User: My target is a phage-related protein from Anoxybacillus: MQIGEKQIGLKATPLALLYYKQAFNSDLIGDMMKMQSLADDPSTFDSVLLLQIAWAMAKAHEGVGKPFPDFTTWVAELDSFDFSDTTVMGAIMDEATDGFFRRSGRNGGNTK

My starting design is a 65-residue minibinder: SNPEAILIIFGFFFIAIASALTGDEEKVEKAYKRVLKLVKDNPEARKLLEKYYEKFMRIIEELRQ

Folding the sequences together gives this model.
Amino acid sequence: MQIGEKQIGLKATPLALLYYKQAFNSDLIGDMMKMQSLADDPSTFDSVLLLQIAWAMAKAHEGVGKPFPDFTTWVAELDSFDFSDTTVMGAIMDEATDGFFRRSGRNGGNTK
Amino acid sequence: SNPEAILIIFGFFFIAIASALTGDEEKVEKAYKRVLKLVKDNPEARKLLEKYYEKFMRIIEELRQ
């Protein structure tokens, strides 16, 4: 996934779920369910929630025992985040699909 | 690009995830038909909609096995 000029790796694994809970004291899957309302009302969009999910997946991509910035520091390093960019949003959706439903995600490996 | 259309596709995606967790194919079908009407004039959003509709219908099929 590329944000501005920065290339960011994402992994939607059980490790991402753990990192999300540790950092935000909340469940990643449960918080994703809150965004269903976007289909009827885009004004319910929570951009910070999306960034938190992306951060957890980025930390999981780096792996256990690797230094990784906390959420605030990580966000501060982003030049921009364009929520209308279908490449960026598509990468998040593809990785979540492939990682959380891995037996069905043959195409996920081709969209990284 | 139209940010509202892309956010609507995100909403569909999360409906599709919730539906896959419960095996509710009908919920995905209903959401697809509704969202298609909302994004029909945005080719980028339609492309994403079709992609995830096909993926999640396949996921639900596989989970039933």

How does it sit?

Reply: All structures and outcomes here are computed predictions, not measurements. Binder helix 1 lays L7, F10, F13, F14 and I17 across a hydrophobic target surface that includes M32, F45, M89, M93 and F101. On helix 2, R34 pairs with target D40. On helix 3, K51, Y52 and K55 converge on target D94.

User: Binder I6, in helix 1, touches target S84, T86 and M89. Is I6Y likely to hurt the interaction?

Reply: Yes, it likely hurts. No reliable pose emerges, so contacts cannot explain why. The starting design remains the template, the best design so far, on which mutations are made.

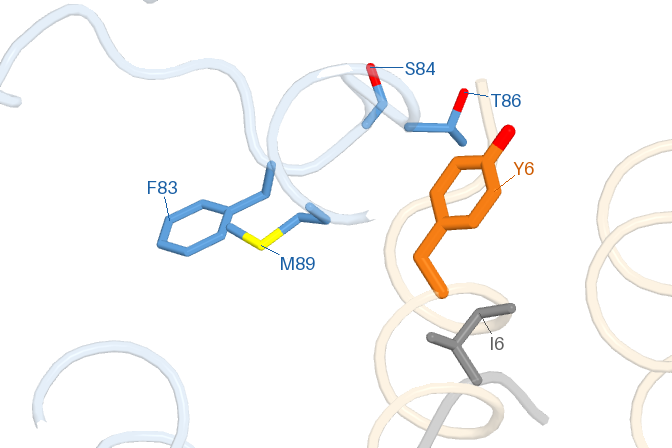
I6Y near target S84, T86 and M89, with the old side chain gray, the new one orange and target residues blue. These views use one predicted model apiece and draw its polar contacts as dashes; a bond that most other predictions lack is treated as absent in the text.

User: In helix 3, E44 touches and hydrogen-bonds to target T86. Is binding impaired by E44Q?

Reply: No, predicted binding is preserved. Q44 still touches T86 without the hydrogen bond, suggesting that bond contributes little. The template keeps E44.

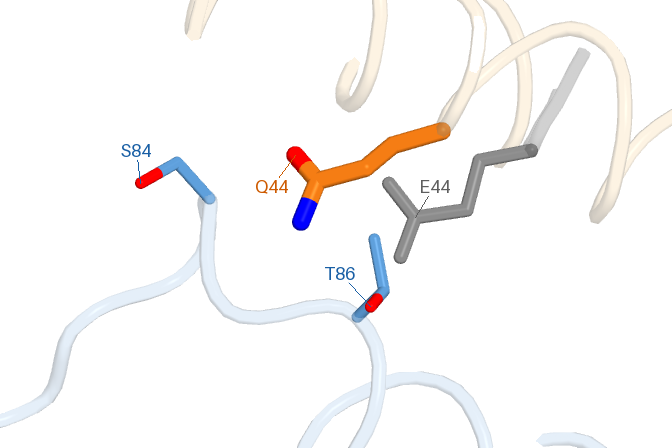
E44Q beside target S84 and T86.

User: F13, in helix 1, rests against target M93 and A96. Should I expect F13Y to boost binding?

Reply: No, expect a decline, so F13 stays. The pose is uncertain, but a hydroxyl may be costly to bury against nonpolar side chains.

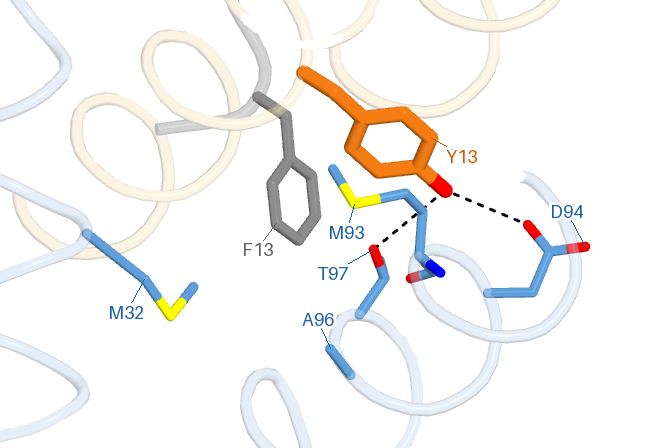
F13Y near target M93, A96 and T97.

User: In helix 1, A18 touches target M33, while A20 and L21 touch target F101. Binder L38, in helix 2, grazes target A39. Are A18R, A20L, L21F and L38K together likely to hurt?

Reply: No, they should actually help, and this design becomes the template. K38 forms a salt bridge with target D40 and a hydrogen bond to A39's backbone. R18 meets target Q36, F21 brushes M33, and L20 has no stable partner. The new polar links plausibly help, but no single mutation can take the credit.

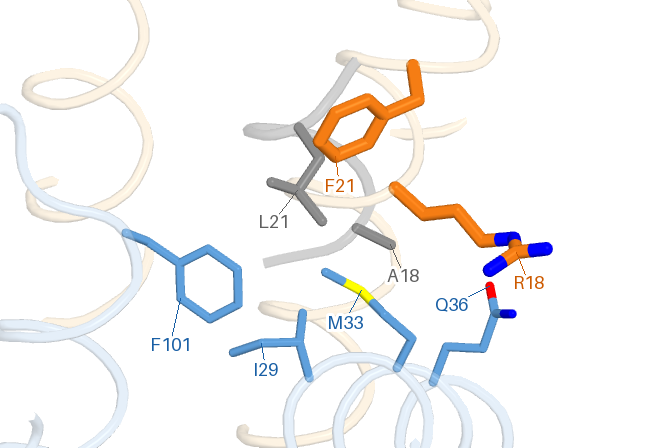
A18R and L21F near target I29, M33, Q36 and F101.

User: K55, in helix 3, now pairs with target D94 and D98 and hydrogen-bonds to T97. Is binding impaired by K55H?

Reply: Yes, predicted binding is severely impaired. H55 merely rests on T97. Shorter and mostly neutral, histidine probably cannot bridge the two acids. K55 stays.

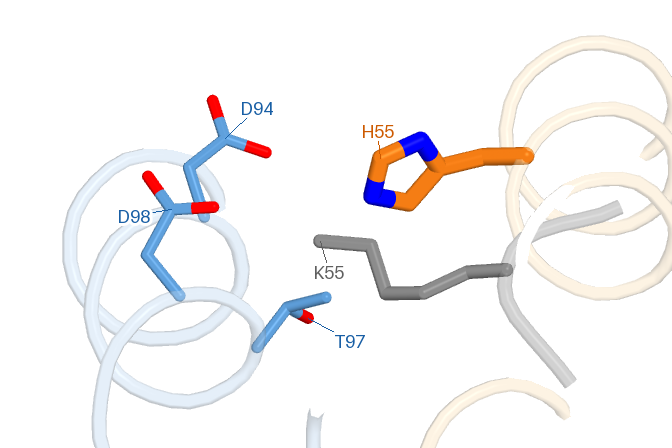
K55H beside target D94, T97 and D98.

User: V35, in helix 2, only grazes target A39. Should I expect V35A to boost binding?

Reply: No, expect a steep decline, with no dependable pose. So faint a contact hardly explains that; valine may instead support the binder's own fold. V35 stays.

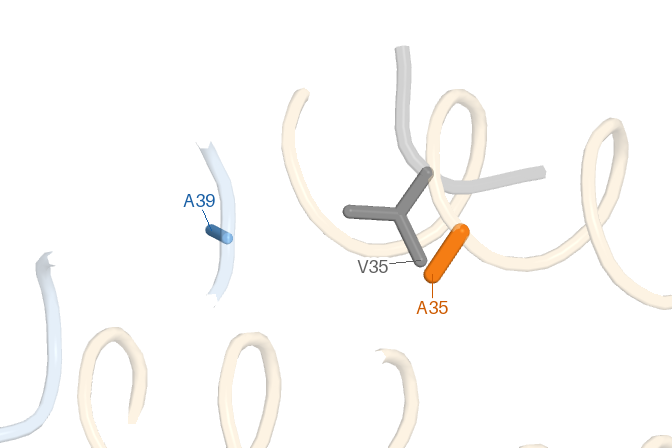
V35A beside target A39.

User: R58, in helix 3, has no lasting contact with the target. Is R58E likely to hurt?

Reply: Yes, it likely hurts, so R58 stays. E58 finds no partner either, and helix 1 contacts shift. Reversing the charge may matter, but the contacts offer no clear explanation.

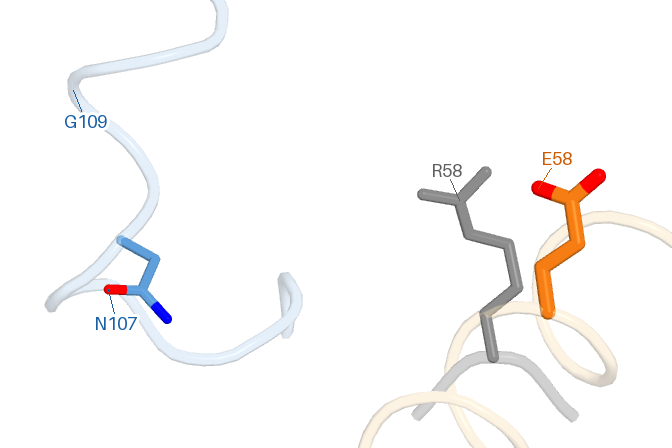
R58E with target N107 and G109.

User: In the current template, I6 touches target T86 and M89. Is binding impaired by I6Y here?

Reply: Not at all; predicted binding is enhanced, and Y6 joins the template. It touches just T86, while binder Y52 gains contact with target T97. Since the same mutation hurt the starting design, the four intervening mutations may have seated the helix in a way that accommodates the ring.

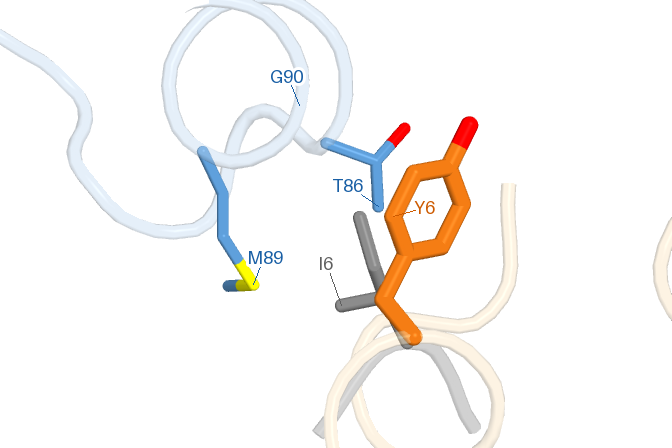
I6Y near target T86, M89 and G90.

User: L63, near the end of helix 3, lies against target R103. Should I expect L63W to boost binding?

Reply: Yes, a boost is likely, and W63 enters the template. It hydrogen-bonds to the backbone of target F101, while binder R58 and E62 gain contact with target R102. Tryptophan's ring NH, which leucine lacks, may anchor this helix end.

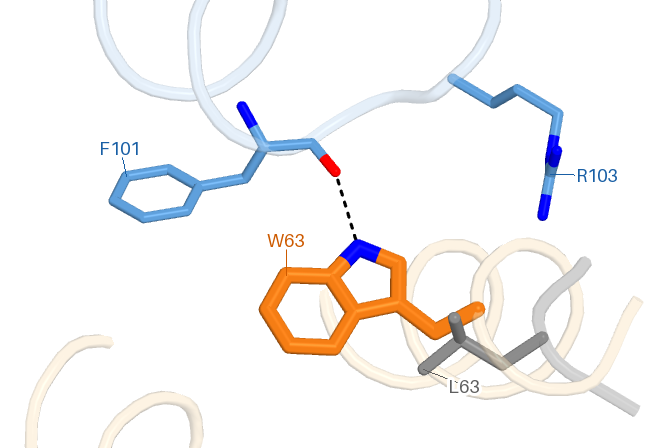
L63W beside target F101 and R103.

User: Binder I15 touches target Q36, R34 pairs with target D40, K55 holds target D94, T97 and D98, and E62 engages target R102 and R103. Are I15H, R34N, K55Q and E62W together likely to hurt?

Reply: Yes, they likely hurt badly, and the template stands. No trustworthy pose remains. Removing three salt-bridging side chains is a plausible cause, though their effects cannot be separated.

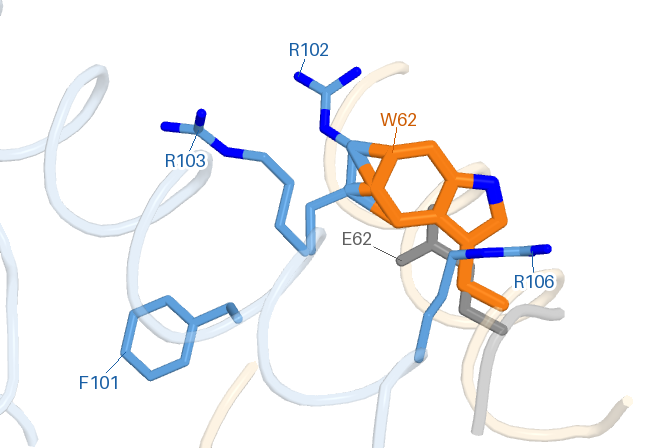
E62W near target F101, R102, R103 and R106.

User: Binder N2, in the opening loop, skims target T86. L7 touches target L38, P42 and F45, R34 pairs with target D40, and I59 touches target F101 and R102. Is binding impaired by combining N2T, L7K, R34N and I59L?

Reply: Yes, greatly, by prediction, so none is kept. K7 and L59 retain their neighbors, with K7 adding target M89, while T2 and N34 have no stable partners. Target D40 loses its salt bridges to both binder positions 34 and 38. That loss and a charge in a greasy patch are the likeliest causes.

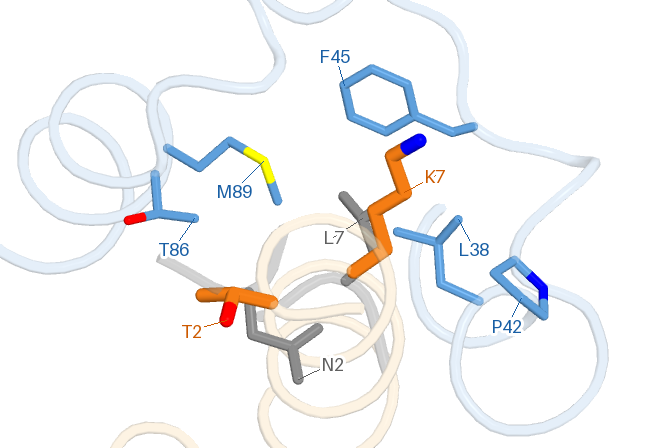
L7K and N2T near target L38, P42, F45 and T86.

User: Binder F13 now rests on target T97. Should I expect F13V to boost binding?

Reply: No, expect a sharp decline. V13 touches target M93 instead, and binder P3 loses target S84 and T86. The smaller side chain may make helix 1 settle differently. With tyrosine also disfavored, this position seems to need both bulk and a nonpolar tip. F13 stays.

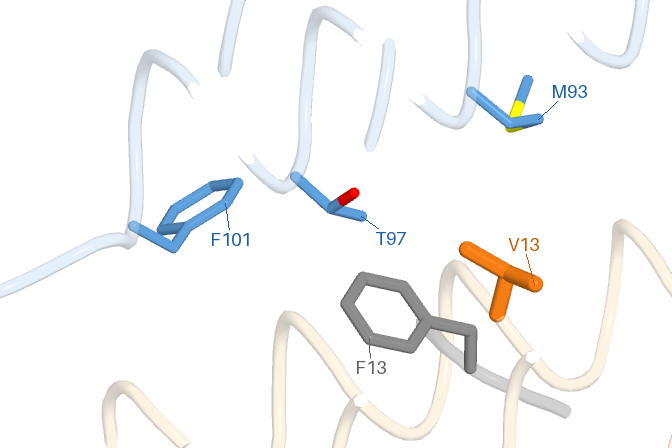
F13V near target M93, T97 and F101.

User: Binder P3 touches target S84 and T86, Y6 touches T86, F10 touches target M89 and M93, and Y52 hydrogen-bonds to target D94. Are P3F, Y6L, F10A and Y52Q together likely to hurt?

Reply: Yes, they likely hurt a great deal, so the template holds. F3 meets target F45 and S84, L6 meets T86 and M89, and Q52 keeps the D94 bond. A10 loses M93, perhaps leaving a cavity, but any of the four could contribute.

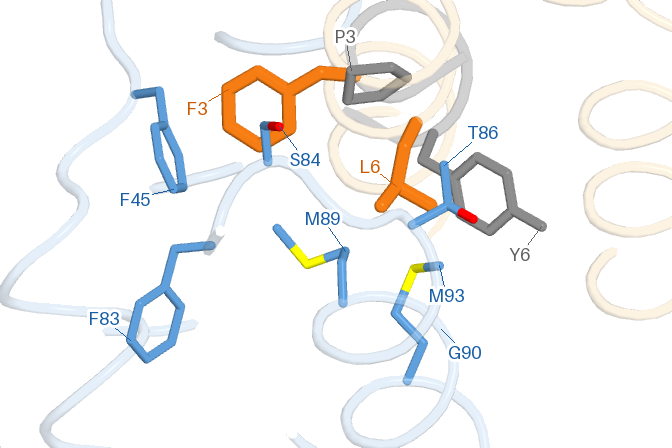
P3F and Y6L near target F45, S84, T86 and M89.

User: Back to binder K55, which links target D94, T97 and D98. Is binding impaired by K55T?

Reply: Yes, modelled binding is heavily impaired. T55 only brushes target T97 and R102. As with histidine, both salt bridges vanish, suggesting a need for reach and positive charge. K55 stays.

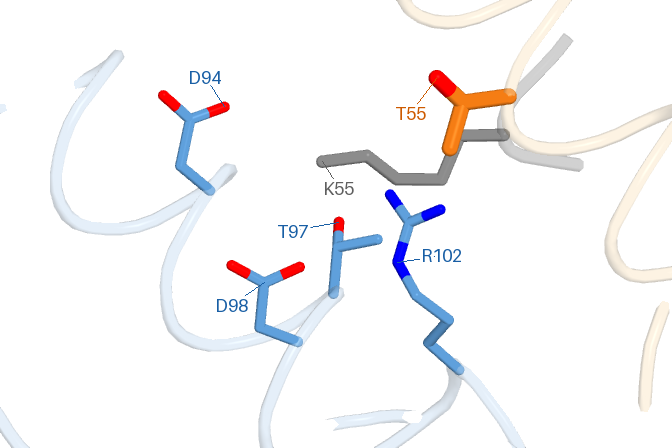
K55T near target D94, T97, D98 and R102.

User: P3 starts helix 1, against target S84 and T86. Should I expect P3F alone to boost binding?

Reply: No, expect a large decline. F3 reaches target F45, F83, S84 and M89, so a shortage of contacts is no explanation. Proline may set up the helix start, or the ring may crowd the site. P3 stays.

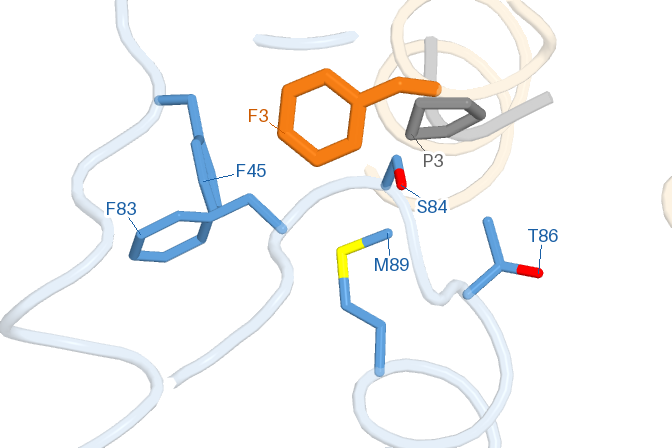
P3F near target F45, F83, S84 and M89.

User: K51, in helix 3, forms a salt bridge with target D94. Is K51R likely to hurt?

Reply: No, the predicted interaction stays about the same. R51 keeps the bridge, so either long, positive side chain appears to serve. The template retains K51.

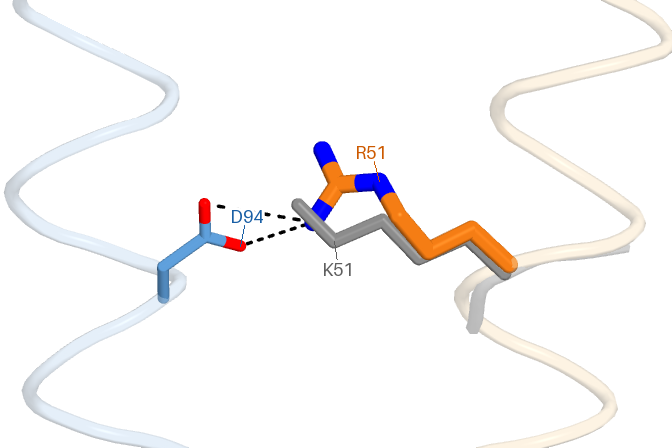
K51R beside target D94.

User: Binder S1 grazes target T86, F10 touches target M89 and M93, and K51 and Y52 engage target D94. Is binding impaired by combining S1N, F10A, K51R and Y52N?

Reply: Yes, predicted binding falls steeply, with no reliable pose, and none is kept. K51R is harmless alone, so suspicion falls mainly on the two lost aromatic rings, though neither is tested separately.

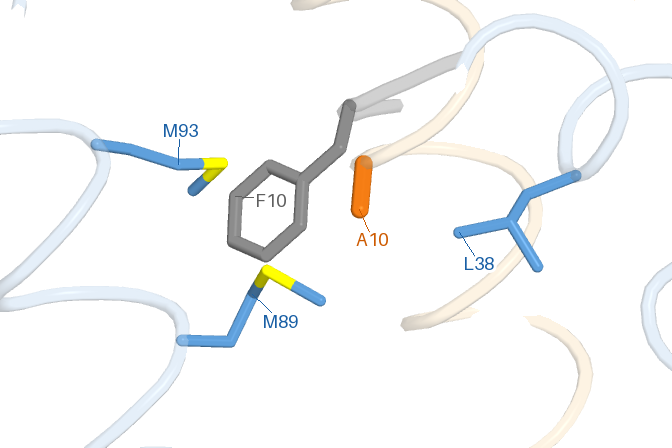
F10A near target L38, M89 and M93.

User: Which design comes out best overall?

Reply: The template carrying I6Y, A18R, A20L, L21F, L38K and L63W. It is predicted to bind far better than the start, with a confidently modelled interface.

Its sequence is: SNPEAYLIIFGFFFIAIRSLFTGDEEKVEKAYKRVLKKVKDNPEARKLLEKYYEKFMRIIEEWRQ

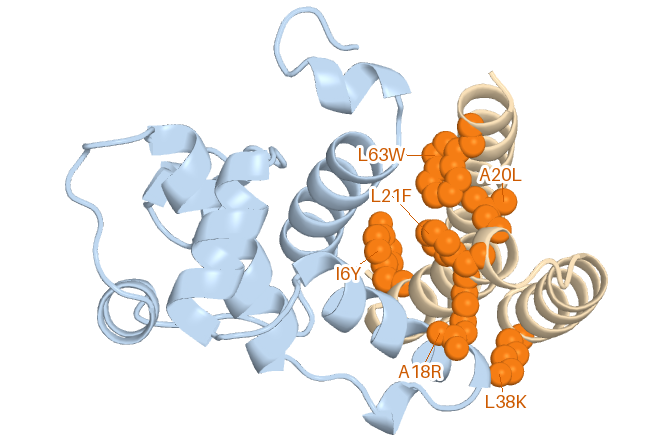
The final complex, with the target pale blue, the binder pale orange and side chains that differ from the start as orange spheres.

User: What does this target want from a binder?

Reply: The predictions favor a hydrophobic helix 1 flanked by charge pairs. Binder L7 and I8 cover the patch around target P42, while F10, F14 and I17 cover its methionines and F101. Position 13 prefers phenylalanine to tyrosine or valine.

Around that core, they favor long, positive binder side chains facing the target's acids: R34 and K38 at D40, lysine or arginine at 51 for D94, and especially K55 between D94 and D98. At the end of helix 3, E62 pairs with target R102, and W63 supplies a hydrogen bond to the target's backbone.

They argue against shortening and neutralizing K55, shrinking V35, reversing R58's charge or replacing P3 with phenylalanine. Shrinking F10, charging L7 and removing R34's charge also look unfavorable, though only combined mutations support that. Tyrosine at binder position 6 is favored only once the mutations at 18, 20, 21 and 38 are in place.